Designing a nanobody against beta-phosphoglucomutase

The target is beta-phosphoglucomutase from Bacillales, an enzyme that interconverts glucose phosphates. The site is mostly helical, with adjoining loops, and mixes hydrophobic and charged side chains.

Target sequence: MKKHHIDAVVFDLDGVITDTAHYHFLAWKQLAEELGITIDEVFNERLKGVSRMDSLELILQFGNRQNDFTLAEKEKMAEKKNLHYCEFLKELTPSDVLPGILVLIKNIKAEGVPIALASVSKNASAVLKALQLEGTFDSIVDAAKVKKSKPDPEIFLTACSQLGADPKQSIGIEDAAAGIDSIKASEMFAVGVGNALHKADYQVAATDLLQWDMIKDRYKKWIEG

Starting nanobody sequence: QVQLQESGGGLVQPGGSLRLSCAASGFTDDIITMSWVRQAPGEGREWVSRIYVYENRIYYADSVKGRFTIARDNVKNTLYLLMDSLKSDDTAVYYCARKAYLPSNLKLRTYWGQGTQVTVSS

All structures and binding outcomes here are computed, not measured. Numbering runs sequentially along each chain, without an antibody scheme. Each round edits the baseline, the best binder so far.

1. Q: If the baseline acquires N105S, which way does binding move?
A: Upward, the prediction says. Neither side chain at this CDR3 position keeps steady contact with the target. Binder Y101 newly rests against target H84, so the benefit may be indirect. N105S is kept.

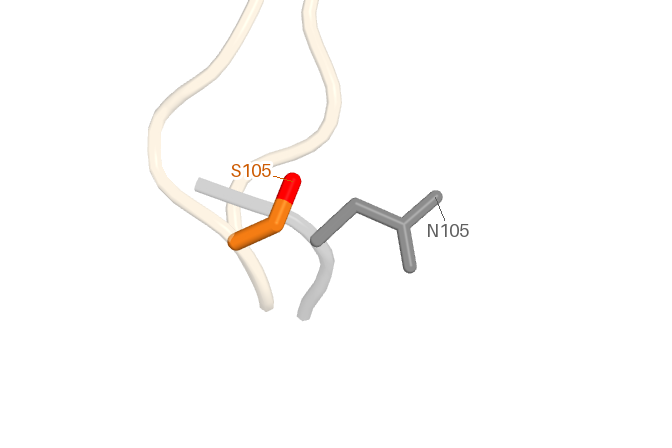
N105S, with the old side chain gray and the new one orange; target residues, blue in other close-ups, are too distant to appear. In every panel, a dashed line is a polar contact in that particular model; a bond that most other predictions lack is treated as absent in the text.

2. Q: Does Y59W/L106I belong under stronger binder, weaker binder or no change?
A: Predicted to be a far weaker binder. In the baseline, CDR2's Y59 lies against target P99, A206 and D208 and hydrogen-bonds to T207, while CDR3's L106 touches target Q30. The variant cannot be placed reliably. Tryptophan's bulk and missing hydroxyl may be responsible, but neither edit is tested alone.

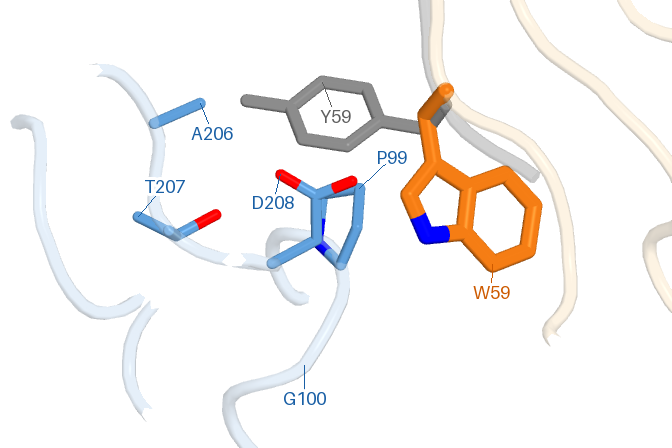
Y59W near target P99, A206, T207 and D208.

3. Q: For binding, is I32E/Y52R an upgrade or a downgrade?
A: A large predicted downgrade, with no dependable bound structure. CDR1's I32 normally nestles among target H22, Y23 and L26, and CDR2's Y52 meets target D19 and L98. Burying charge at either packing position could be costly.

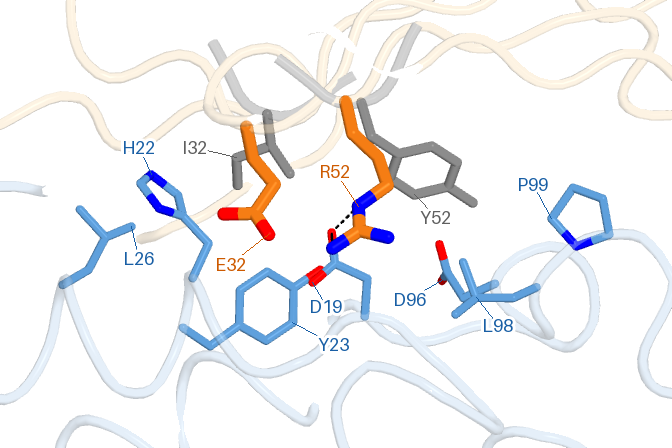
I32E/Y52R near target D19, H22, Y23, L26 and L98.

4. Q: Does the E55R variant bind more tightly than the baseline?
A: Yes, as modelled. The CDR2 glutamate sits near target D19, another negative charge. Arginine instead forms salt bridges with target E45 and D175, and binder R57 gains a hydrogen bond to target G15's backbone. Matching this acidic patch apparently outweighs approaching the target's positive K48. E55R joins the baseline.

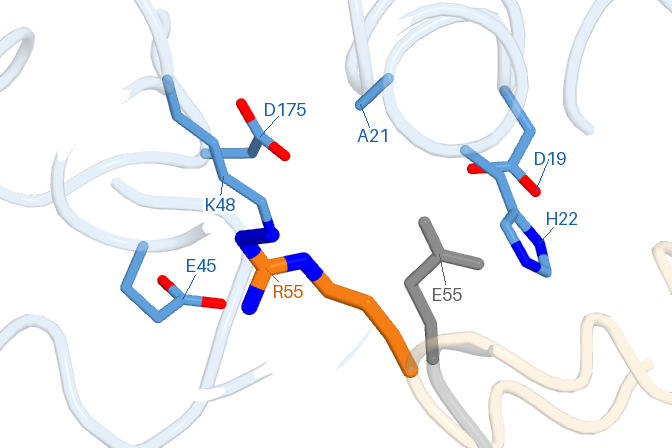
E55R among target D19, E45, K48 and D175.

5. Q: What would you expect Y52S/Y54F to do to binding?
A: Weaken it, by the prediction. In CDR2, S52 trades packing against target D19 and L98 for a hydrogen bond to D19. F54 stays against target H22 and F25 but lacks the hydroxyl that bonds to N44. Binder Y59 also loses its hydrogen bonds to target T207. New bonds from binder Y60 and K65 to target D208 seem insufficient compensation.

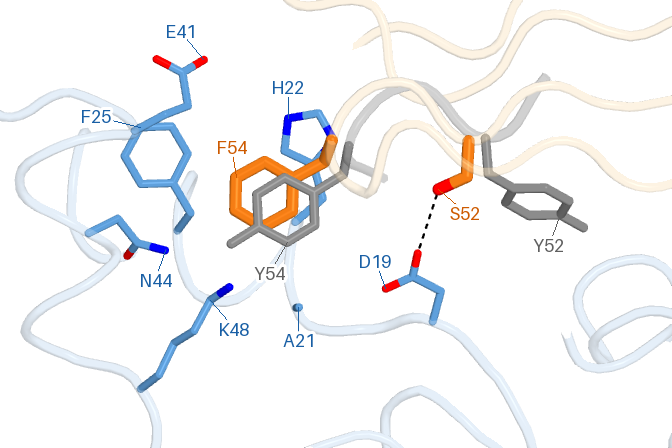
Y52S/Y54F beside target D19, H22, F25 and N44.

6. Q: Is D30S/Y54R affinity-enhancing, affinity-reducing or affinity-neutral?
A: Computed to be affinity-reducing. In CDR1, serine gives up D30's salt bridge with target K29 and only grazes L26. Binder R54 pairs with target E41 but loses F25 and N44 and lies near the positive K48. Hydrogen bonds from binder R57 and Y59 also change, leaving the cause uncertain.

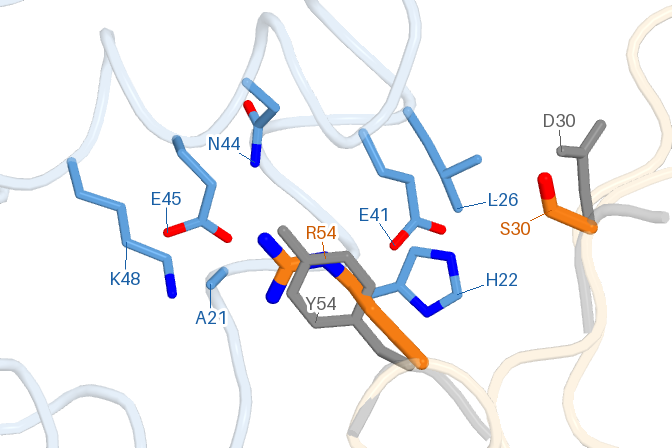
D30S/Y54R near target H22, L26, E41 and K48.

7. Q: Suppose the baseline takes on Y52F: where does binding go?
A: Downward, in the model. The ring keeps target L98 and reaches P99 but leaves D19. Since only a hydroxyl is removed, that group probably helps seat the ring between polar and hydrophobic neighbours.

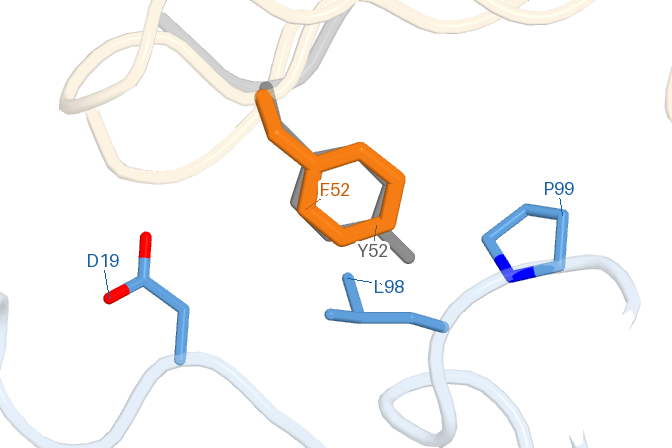
Y52F beside target D19, L98 and P99.

8. Q: Which bin fits Y54K: stronger, weaker or no change?
A: Essentially no predicted change. Lysine loses tyrosine's contacts with target F25, N44 and K48, but still lies along H22 and E41 and adds a salt bridge to E41. The charge pair plausibly offsets the losses. The baseline retains Y54.

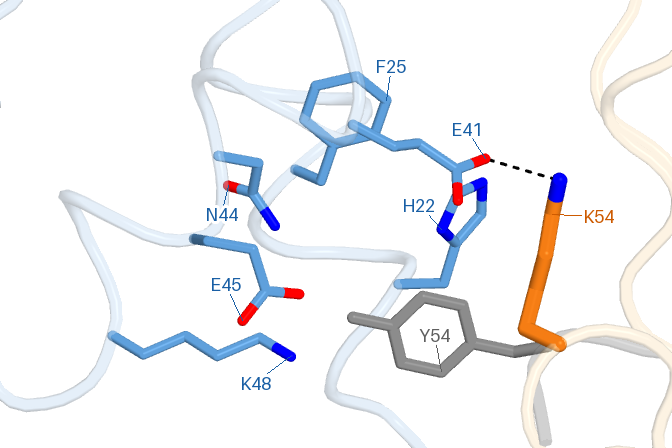
Y54K among target H22, F25, E41, N44 and K48.

9. Q: Does Y54D/R55Y upgrade or downgrade binding?
A: It is a steep computed downgrade, and no convincing complex emerges. The edits remove the ring lying against target H22 and F25, along with the charge pairing with E45 and D175. Aspartate may also be repelled by target E41.

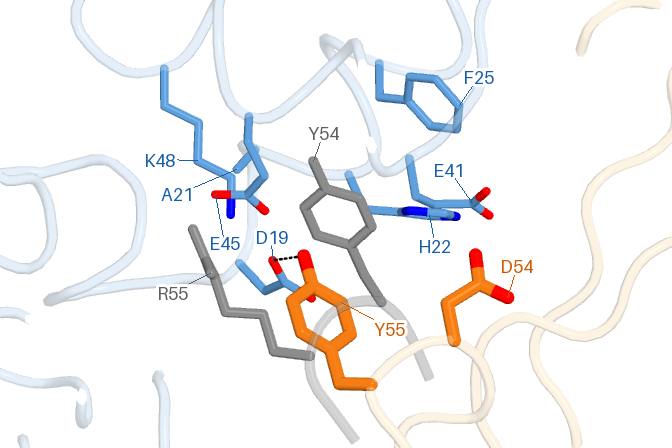
Y54D/R55Y near target H22, F25, E41 and E45.

10. Q: Does Y101S/L108I hold the target more tightly than the baseline?
A: Yes, tighter binding is predicted. In CDR3, S101 gives up tyrosine's hydrogen bond to target Q30 and its packing against H84 and F88, merely brushing L26 and F88. Binder I108 keeps leucine's contacts with target Y23, F88 and E91. Binder L106 now reaches target H84 and E87, and binder Y54 bonds to target K48, although binder K99 loses hydrogen bonds to target Y23 and E91. The loop may settle more comfortably, but neither edit can be credited alone. Both carry forward.

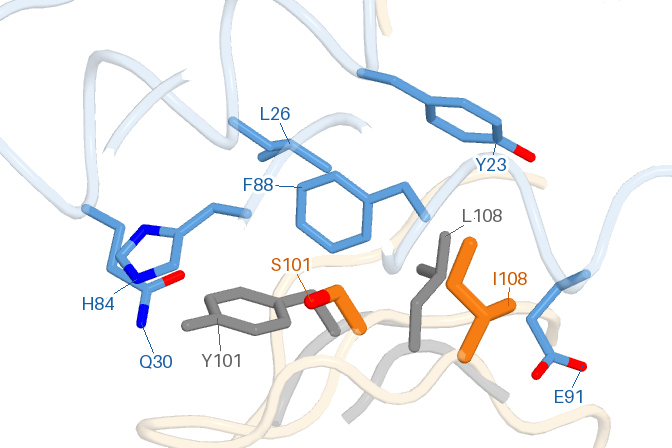
Y101S/L108I beside target Y23, Q30, H84, F88 and E91.

11. Q: What, if anything, should R55Y do to binding strength?
A: It is expected to weaken it greatly. Tyrosine packs against and hydrogen-bonds to target G15, D19 and A21, but the salt bridge to E45 disappears, as does binder Y54's bond to target K48. Positive charge seems more valuable here than added neutral contacts.

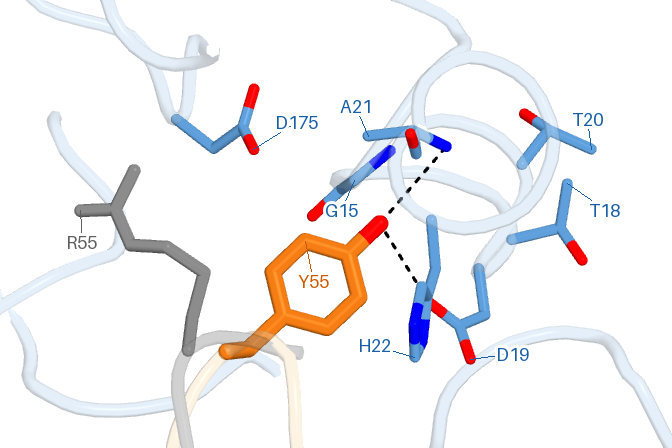
R55Y beside target G15, D19 and A21.

12. Q: How would you categorise Y52W's effect on affinity?
A: Strongly affinity-reducing, as computed. The model finds no trustworthy placement for the binder. The larger indole may not fit where tyrosine meets target D19 and L98.

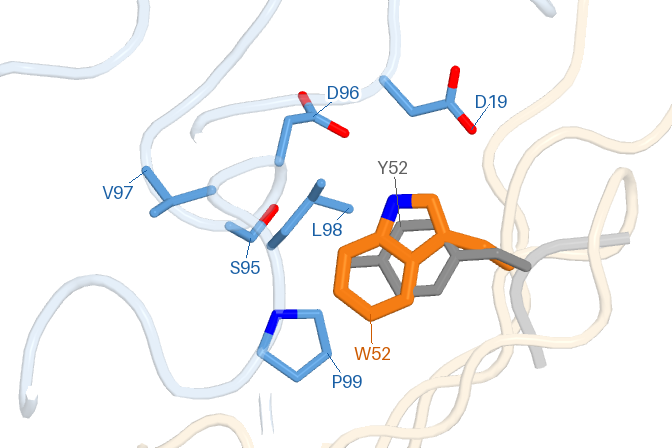
Y52W near target D19, D96, L98 and P99.

13. Q: With I32Q added to the baseline, which direction does binding take?
A: Sharply downward, by prediction. Glutamine keeps target H22 but loses Y23 and L26, and binder Y54 stops packing against target H22, F25 and E41. Binder R55 gains a salt bridge with target D14, yet a polar amide at this hydrophobic spot appears to unsettle the neighbouring loop.

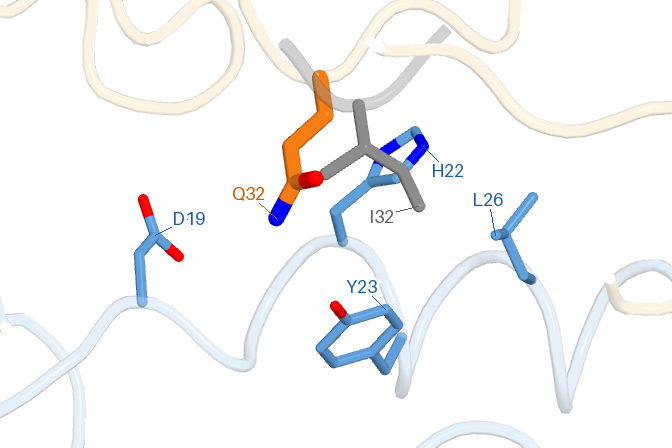
I32Q beside target H22, Y23 and L26.

14. Q: Does I32W/Y54S sort as stronger, weaker or unchanged?
A: Much weaker, in the model. Despite its size, W32 misses target L26. Binder S54 exchanges tyrosine's broad packing and bonds to target N44 and K48 for a hydrogen bond to D19, while binder R55 switches from target E45 to D19. Either size change could spoil the fit.

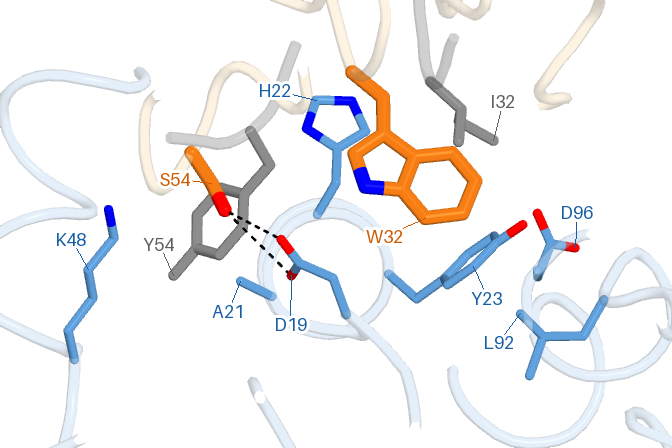
I32W/Y54S near target D19, H22, Y23 and K48.

15. Q: Is I32V/M34E a step up or down for binding?
A: A predicted step down. The shorter valine keeps target H22 and Y23 but loses L26. Binder Y54's bond to target K48 and binder R55's bridge to target E45 also vanish. CDR1 position 34 has no lasting target contact either way, so contacts cannot explain its share.

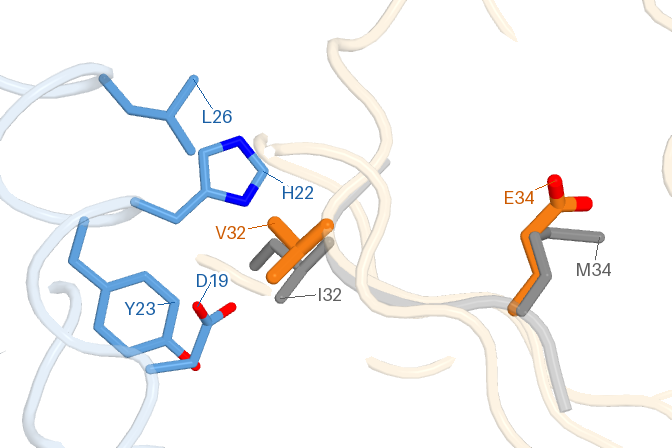
I32V/M34E with target H22, Y23 and L26.

16. Q: Does Y59T give tighter binding than the baseline?
A: No; predicted binding is far weaker, without a reliable bound arrangement. Threonine has a hydroxyl but is probably too short to cover target P99, A206 and D208 while bonding to T207.

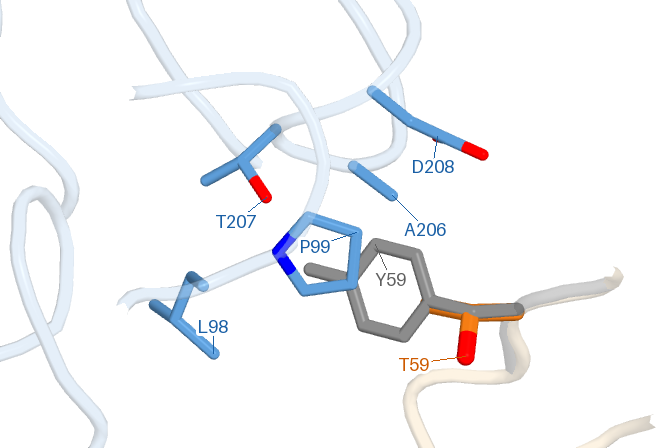
Y59T, laid onto the baseline's pose, near target P99, A206, T207 and D208.

The best design is N105S/E55R/Y101S/L108I, from round 10. It is predicted to bind far better than the start, with moderate confidence in its modelled interface.

Final sequence: QVQLQESGGGLVQPGGSLRLSCAASGFTDDIITMSWVRQAPGEGREWVSRIYVYRNRIYYADSVKGRFTIARDNVKNTLYLLMDSLKSDDTAVYYCARKASLPSSLKIRTYWGQGTQVTVSS

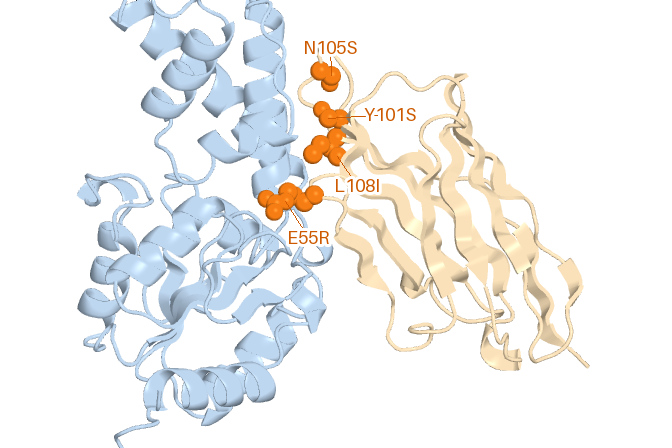
The final complex, with the target pale blue, the binder pale orange and side chains differing from the start as orange spheres.

The predictions favor a binder with isoleucine at 32 against target H22, Y23 and L26, tyrosine at 52 between target D19 and L98, and tyrosine at 59 reaching target P99 and T207. They favor arginine at 55, facing the acidic patch around target E45, while binder position 54 accepts tyrosine or lysine. In CDR3 they favor serine at 105 and the S101/I108 pairing, with hydrophobic L106 and I108 against the target helix spanning H84 to E91. Salt bridges from binder D30, R57, K65 and K99 to target K29, D175, D208 and D96, respectively, complete the interface, though none is tested alone. The predictions argue against polar residues at 32, glutamate or tyrosine at 55, and larger or smaller replacements for the tyrosines at 52 and 59.